The target is a cupin from Pandoraea, possibly a single domain of the full protein.

Target sequence: MTASSTPSLITFAPAQAGEAIFDHPAEARRVSGNPQRVTRPFYTDALGEFDCGEWTCEPGAWCIAFGPHRQEYFSIIEGRIRISDLEGNASEFGPGDACVIPAGFEGVFEVVEPVRKHFVMFERKAT

Starting nanobody, numbered sequentially along the chain: QVQLQESGGGLVQPGGSLRLSCAASGTTYIYFVGGWYRQAPGKERELVASIILPDSTKYAESVEGRFTISRDNVKNTLYLQMNSLKPEDTAMYYCRDFLSDSWGQGTQVTVSS

The two are predicted to dock like this:
């Protein structure tokens, strides 16, 4: 009897993390500081549309602009962030809080206290 | 503490132009992201124009095509160029810094015949 061909669960256990990716906000988008960001990927589907993992960042601020097909869900594990839109409306997120950044969103992403979040990024790749 | 200083308001005739300035001090920002708001007597304060990086802007529908927001990154200053001014544009104009949520004290714009 052959083993099932269905995929196994991907847990957010450290042993299942992909290689950490270190970066900084692009200089043209950087509002304050030059914070180091660290992404620990846990899963990306075959088409690269569904991408999730753990993310940490030092204090700083930069502008974000999501295209028409890119969305993000996240939940905050540690720290504090603030996200504002083009009207200056701001929301703050701390441990236990979650948010969706919808497609087309433009605004400012600020890390107020060193943050760790779990995220899911979805970006439809056109046909 | 971030401090904002508006200037450039005044009295103009309909069809005239003004340029508002908002200088920020007390900040470590690389670039100024924020906007201009206005409040006419008896009305709520409303967004007029905003700008973030790299050059994403938003305008109130009533001013689009007539007003232009811009910034000078060296001077840490926001500008609002107001052309084709109408009596309806009469208001106190306020600058806002989005990161610190700071406001200026305002500069009066009066458009009258």
């Amino acid at each position: 009897m052959t083993a099932s061909s269905t995929p196994s669960l991907i847990t957010f256990a450290p042993a299942q993390a992909g290689e950490a990716i270190f970066d900084h906000p692009a200089e043209a988008r950087r509002v304050s500081g030059n914070p180091q960001r660290v992404t620990r990927p846990f899963y990306t589907d075959a088409l690269g549309e569904f991408d999730c993992g753990e993310w940490t960042c030092e204090p700083g601020a930069w502008c974000i602009a999501f295209g028409p097909h890119r969305q993000e869900y996240f939940s905050i594990i540690e720290g504090r962030i603030r996200i504002s839109d083009l009207e200056g409306n701001a929301s703050e997120f701390g441990p236990g809080d979650a948010c969706v950044i919808p497609a087309g969103f433009e605004g400012v992403f600020e890390v107020v206290e060193p943050v760790r979040k779990h995220f899911v990024m979805f970006e439809r790749k056109a046909t | 503490q971030v401090q904002l200083q508006e200037s450039g308001g005044g009295l103009v005739q309909p069809g005239g132009s003004l340029r508002l300035s908002c200088a920020a001090s007390g900040t470590t920002y690389i670039y100024f992201v924020g906007g201009w708001y206005r409040q006419a007597p008896g009305k709520e304060r409303e967004l007029v124009a905003s700008i973030i990086l790299p050059d994403s802007t938003k305008y109130a529908e009533s001013v689009e095509g007539r007003f232009t927001i811009s910034r000078d990154n060296v001077k840490n200053t926001l500008y609002l160029q107001m052309n084709s001014l109408k009596p309806e544009d009469t208001a106190m104009y306020y600058c806002r810094d989005f990161l610190s949520d700071s406001w200026g004290q305002g500069t009066q714009v009066t458009v009258s015949s």

Every structure and outcome here comes from computation, and none has been measured.

The first variant, L53S in CDR2, is predicted to be beneficial. The binder's Leu53 lies against target Arg29 and Cys63, whereas serine only grazes them. Elsewhere, binder Tyr31 gains contact with target Arg29 and Arg30, and binder Val33 with target Val108, so shedding bulk may let CDR1 settle against the target. This variant becomes the current lead.

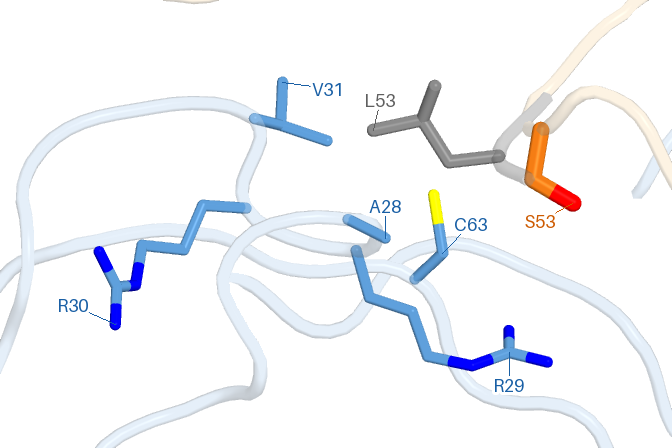
L53S is shown with the old side chain in gray, the new one in orange, and target residues Ala28, Arg29, Arg30, Val31 and Cys63 in blue. Each close-up shows one of several predicted models, with close polar atoms joined by dashes; the description keeps to bonds found in a majority of the models.

With S56Y, also in CDR2, predicted binding is weaker. The binder's Ser56 hydrogen-bonds to target Glu106. Tyrosine reaches further, hydrogen-bonding to target Arg29 and resting against Arg29, Ala65 and Glu106, but it gives up the original bond. The added surface apparently does not repay the loss of a short, well-placed polar contact.

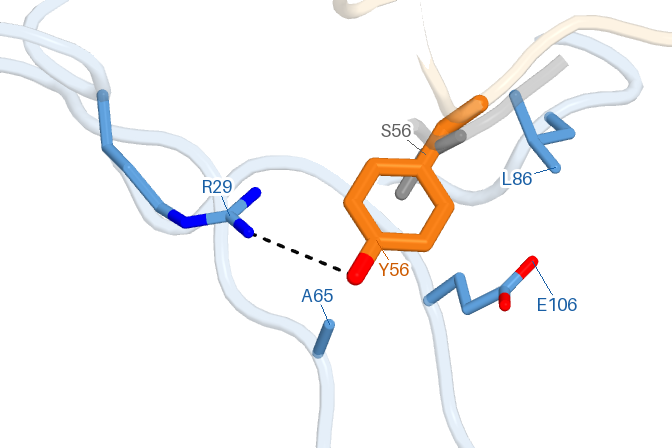
S56Y is shown with target Arg29, Ala65, Leu86 and Glu106.

The CDR1 mutation V33K is strongly disfavored by the calculation. In the current lead, binder Val33 nestles against target Val31 and Val108. The lysine variant yields no reliable bound structure, so its contacts cannot be read. A long, charged side chain is probably hard to accommodate between these nonpolar neighbors.

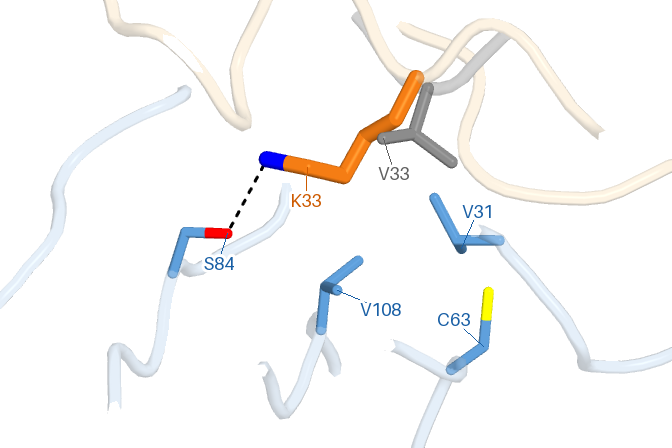
V33K is shown with target Val31, Cys63, Ser84 and Val108.

Y31V, in the same loop, is predicted to be neutral. The binder's Tyr31 covers target Ala28, Arg29 and Arg30 and hydrogen-bonds to the Ala28 backbone. Valine keeps only the contact with Arg30, and binder Leu99 loses touch with target Val31. That these losses cost so little suggests the tyrosine contributes less than its footprint implies. The current lead is unchanged.

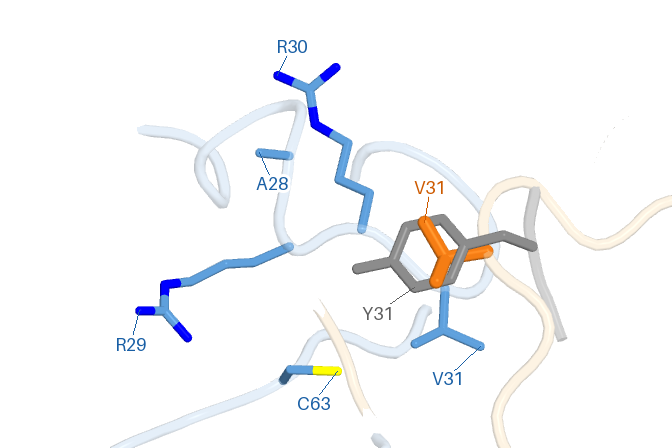
Y31V is shown with target Ala28, Arg29, Arg30, Val31 and Cys63.

In CDR3, L99W is predicted to be highly deleterious. The binder's Leu99 fits against target Val31, Ala61 and Glu110, while its backbone hydrogen-bonds to target Arg82. With tryptophan, the complex cannot be modelled with confidence. The likely difficulty is size, since the rigid indole needs much more room than leucine.

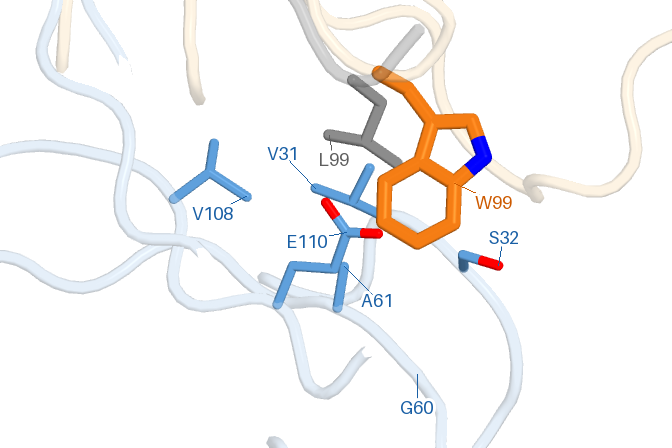
L99W is shown with target Val31, Ser32, Gly60, Ala61, Val108 and Glu110.

Y31E leaves predicted binding essentially unchanged. The tyrosine's contacts with target Ala28, Arg29 and Arg30 give way to a main-chain hydrogen bond between binder Glu31 and target Val31. Glutamate might seem a natural partner for the nearby arginines, but no salt bridge forms in the model. The mutation is not kept.

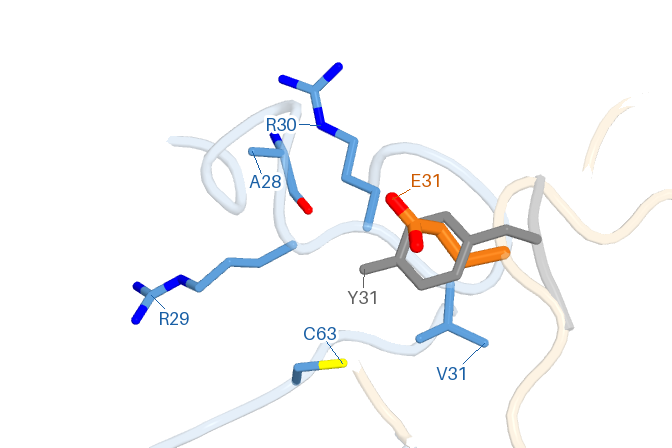
Y31E is shown with target Ala28, Arg29, Arg30, Val31 and Cys63.

Y31N is favored by the calculation. Where tyrosine hydrogen-bonds only to the backbone of target Ala28, binder Asn31 bonds to the backbone of Glu27, Ala28 and Arg30. It also rests against Arg30 and pairs with it main chain to main chain. A short amide, able both to donate and to accept hydrogen bonds, seems to match this exposed backbone in a way that tyrosine, valine and glutamate do not. The current lead is now L53S+Y31N.

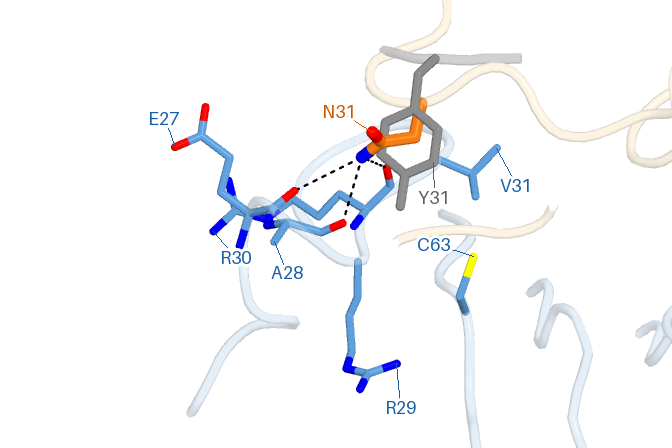
Y31N is shown with target Glu27, Ala28, Arg29, Arg30, Val31 and Cys63.

Predicted binding is stronger with I52L in CDR2. The binder's Ile52 touches target Cys63, Leu86, Gly107 and Val108. Leucine keeps Leu86 and Gly107, leaves the others and picks up Glu106. Meanwhile, binder Tyr29 meets target Val31, binder Ile30 reaches target Gly33, and binder Ser53 gains a hydrogen bond to the backbone of target Ala28. The two side chains are isomers, so moving the branch point probably helps by letting both loops seat better. The mutation is added to the current lead.

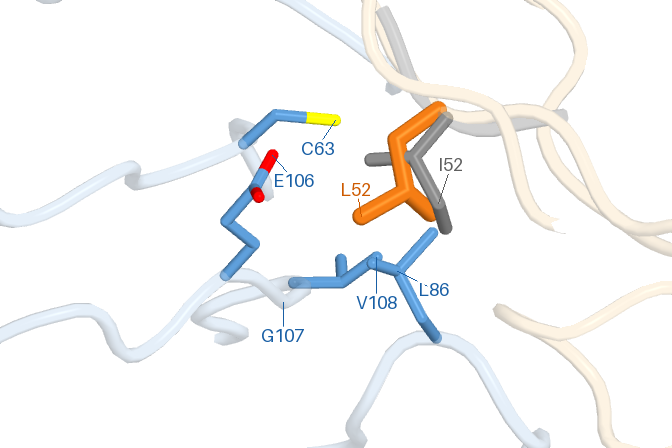
I52L is shown with target Cys63, Leu86, Glu106, Gly107 and Val108.

The CDR1 mutation Y29D is predicted to be deleterious. The binder's Tyr29 leans on target Val31, while aspartate merely brushes Val31 and Ser32. Next door, binder Ile30 loses its packing against those same residues, and binder Asn31 loses its bond to the backbone of target Glu27. Without the ring, this stretch of CDR1 appears to sit less snugly.

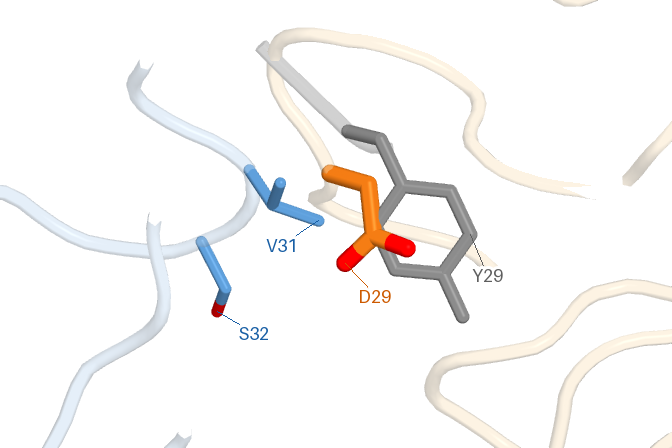
Y29D is shown with target Val31 and Ser32.

With L52F, predicted binding is much weaker. Phenylalanine trades the leucine's contact with target Glu106 for Cys63 and Val108, touching the same residues that isoleucine did. Binder Ser53 gains contact with target Arg29, and binder Arg96 bonds to the backbone of target Glu87. However, binder Lys58 loses its salt bridge and packing with Glu87, and binder Tyr29 leaves target Val31. The larger ring seems to fit only by displacing useful contacts elsewhere.

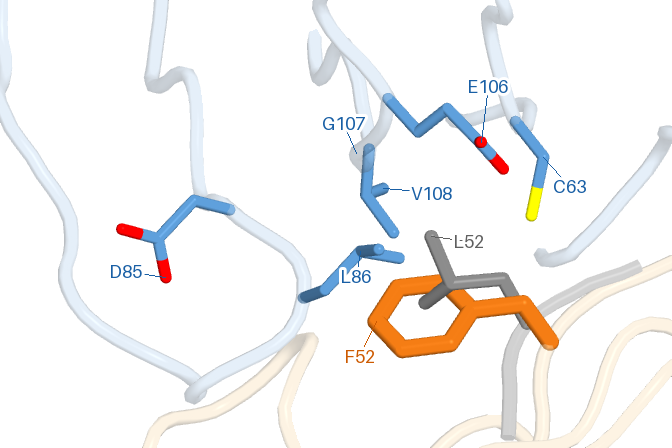
L52F is shown with target Cys63, Asp85, Leu86, Glu106, Gly107 and Val108.

The calculation strongly disfavors F98E in CDR3. The binder's Phe98 lies across target Leu86, Glu87 and Gly88, and its backbone hydrogen-bonds to target Arg82. No dependable binding mode emerges for the glutamate variant. Plausibly, it suffers both from losing a broad nonpolar face and from bringing negative charge near target Asp85 and Glu87.

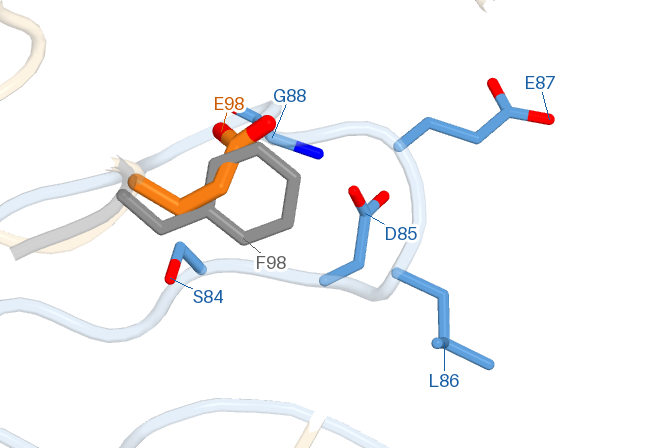
F98E is shown laid onto the earlier design's pose, with target Ser84, Asp85, Leu86, Glu87 and Gly88.

D101N, further along CDR3, is predicted to be neutral. Aspartate and asparagine alike make only glancing contact with target Arg82. Removing the charge would be expected to matter if there were a firm salt bridge, so this binder position appears peripheral. The current lead keeps Asp101.

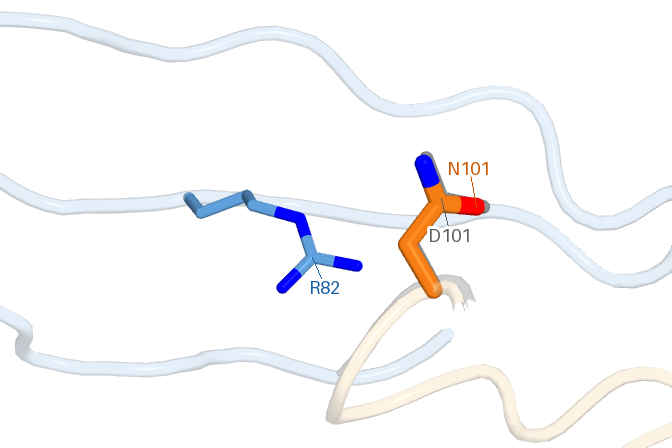
D101N is shown with target Arg82.

R96A, also in CDR3, is predicted to be severely deleterious. The binder's Arg96 rests on target Gly88 and hydrogen-bonds to its backbone, whereas alanine makes no lasting contact with the target. The backbone bond from binder Phe98 to target Arg82 also disappears, as does the contact of binder Tyr29 with target Val31. The arginine may therefore help position CDR3 as well as grip the target itself.

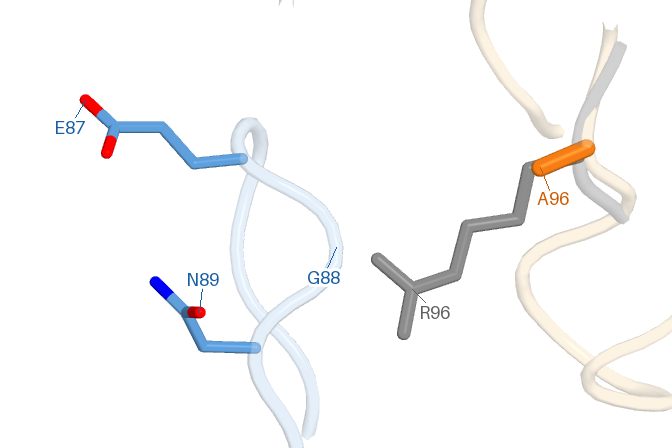
R96A is shown with target Glu87, Gly88 and Asn89.

Back in CDR2, S53R makes predicted binding far weaker. The serine's hydrogen bond to the backbone of target Ala28 is lost, and the new arginine presses against target Arg29, bringing like charges together. Binder Pro54 comes off that target arginine, while binder Tyr29 and Ile30 lose target Val31 and Gly33, respectively. Together with the leucine result, this suggests that the position suits a small side chain, with positive charge an added burden.

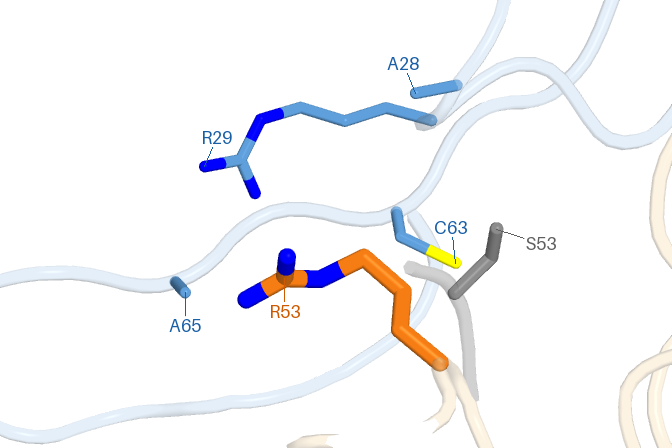
S53R is shown with target Ala28, Arg29, Cys63 and Ala65.

L99Y is heavily disfavored by the calculation. Tyrosine retains the leucine's contacts with target Val31, Ala61, Glu110 and Arg82, and even adds Ser32. The losses lie elsewhere: binder Phe98 no longer bonds to target Arg82, and binder Tyr29 parts from target Val31. As with tryptophan, an aromatic ring may be too bulky here, although the local contacts alone would not suggest so large a penalty.

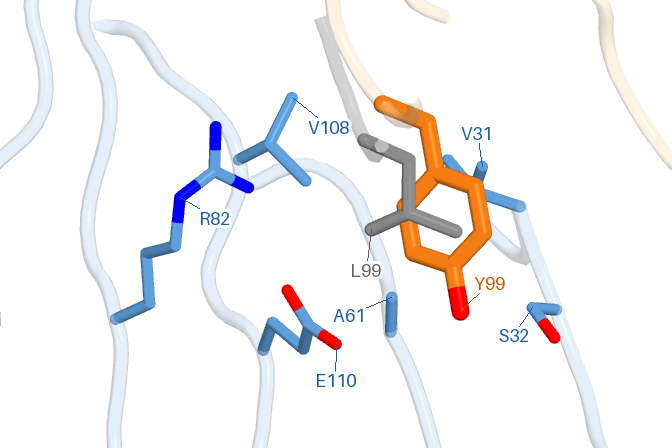
L99Y is shown with target Val31, Ser32, Ala61, Arg82, Val108 and Glu110.

For N31I in CDR1, predicted binding is weaker. Isoleucine lies against target Arg29 and Arg30, but the asparagine's hydrogen bonds to the backbone of Glu27, Ala28 and Arg30 are gone. Binder Tyr29 and Ile30 both lose packing on target Val31, and Ile30 also leaves target Gly33. This supports the idea that asparagine's advantage lies in hydrogen bonding, which a hydrocarbon side chain cannot supply.

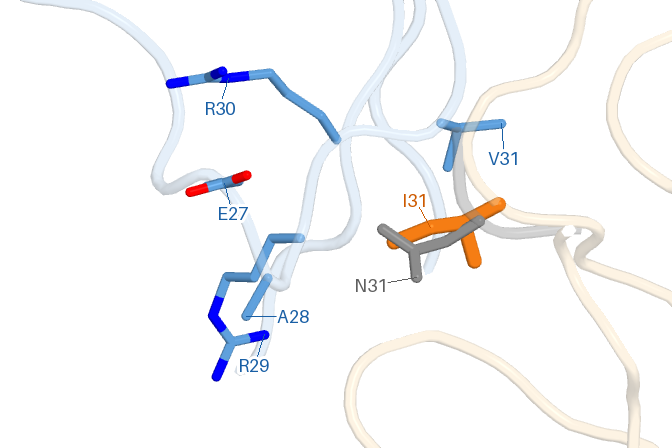
N31I is shown with target Glu27, Ala28, Arg29, Arg30 and Val31.

R96D is predicted to be deleterious. Like alanine, aspartate loses the hold on target Gly88 and finds no stable partner. Binder Phe98 leaves target Leu86 for Val108 and a backbone bond to Ser84, and binder Leu52 gains target Cys63. Binder Leu99 and Tyr29 lose target Ala61 and Val31, respectively. The new contacts may explain why the penalty is milder than with alanine, but both results point to the value of arginine's reach and hydrogen bonding.

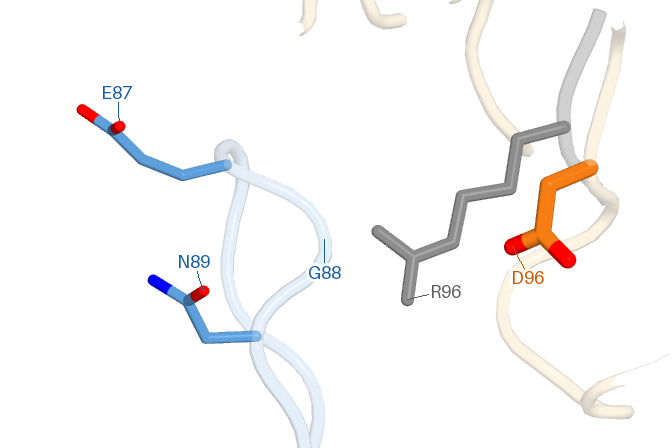
R96D is shown with target Glu87, Gly88 and Asn89.

The calculation disfavors K58N in CDR2. The binder's Lys58 runs along target Leu86 and Glu87 and forms a salt bridge with the glutamate. Asparagine, shorter and uncharged, touches only Leu86. Although binder Ser53 gains contact with target Arg29, binder Ile30 loses its packing against target Val31, Ser32 and Gly33. As L52F also suggests, the salt bridge seems worth preserving.

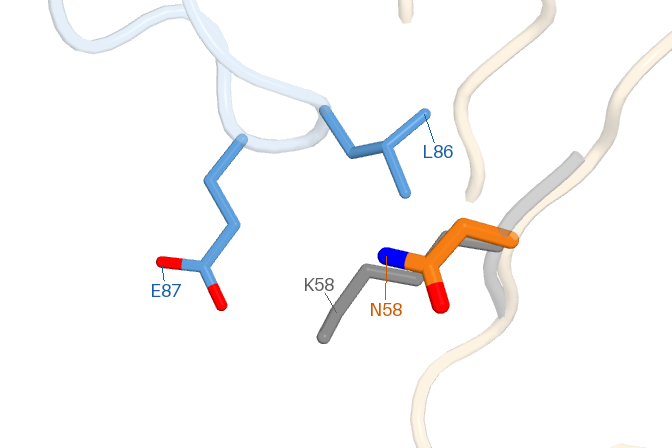
K58N is shown with target Leu86 and Glu87.

Y29P in CDR1 weakens predicted binding. Proline scarcely reaches target Val31, on which the tyrosine rests. Binder Ser53 loses its bond to the backbone of target Ala28, binder Pro54 loses target Arg29, and binder Phe98 loses its bond to target Arg82. Proline's restricted backbone may contribute, but since aspartate is also disfavored, the missing ring is the simpler shared explanation.

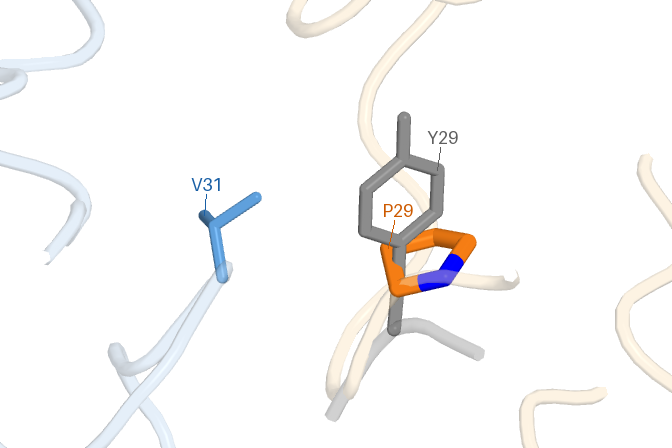
Y29P is shown with target Val31.

The best design overall is L53S+Y31N+I52L. Its modelled interface is confident, and its predicted binding is much stronger than that of the starting nanobody.

Final sequence: QVQLQESGGGLVQPGGSLRLSCAASGTTYINFVGGWYRQAPGKERELVASILSPDSTKYAESVEGRFTISRDNVKNTLYLQMNSLKPEDTAMYYCRDFLSDSWGQGTQVTVSS

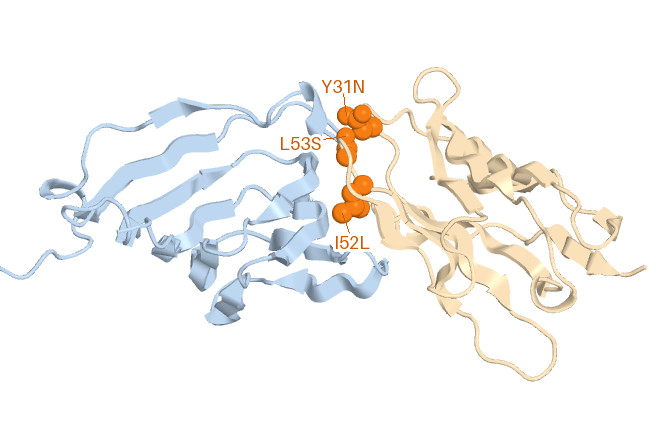
The whole final complex is shown with the target in pale blue, the binder in pale orange, and the side chains that differ from the start as orange spheres.

The predictions favor a binder that holds two stretches of this target, largely through their backbones. Along target Glu27 to Gly33, they favor a short amide at binder position 31 and a small hydroxyl at 53, both for hydrogen bonding. Binder Tyr29 and Val33 supply an aromatic ring and a compact nonpolar group against target Val31, alongside Ile30.

At target Leu86 to Gly88, the predictions favor the long, positive side chains of binder Lys58, for the salt bridge to Glu87, and Arg96, for the Gly88 backbone, together with the aromatic face of Phe98. The framework residues Tyr37 and Leu47, and Ser50 in CDR2, also contact this stretch, though they are untested. On the neighboring strands, leucine is preferred at binder positions 52 and 99, and serine at 56 for its bond to target Glu106.

The changes to avoid are aromatic bulk at binder positions 52, 56 and 99, large or positive side chains at 53, charge at 33 and 98, a hydrocarbon in place of Asn31, and shortening of Tyr29, Lys58 or Arg96. In these models, well-placed hydrogen bonds and side chains of the right size count for more than added contact surface.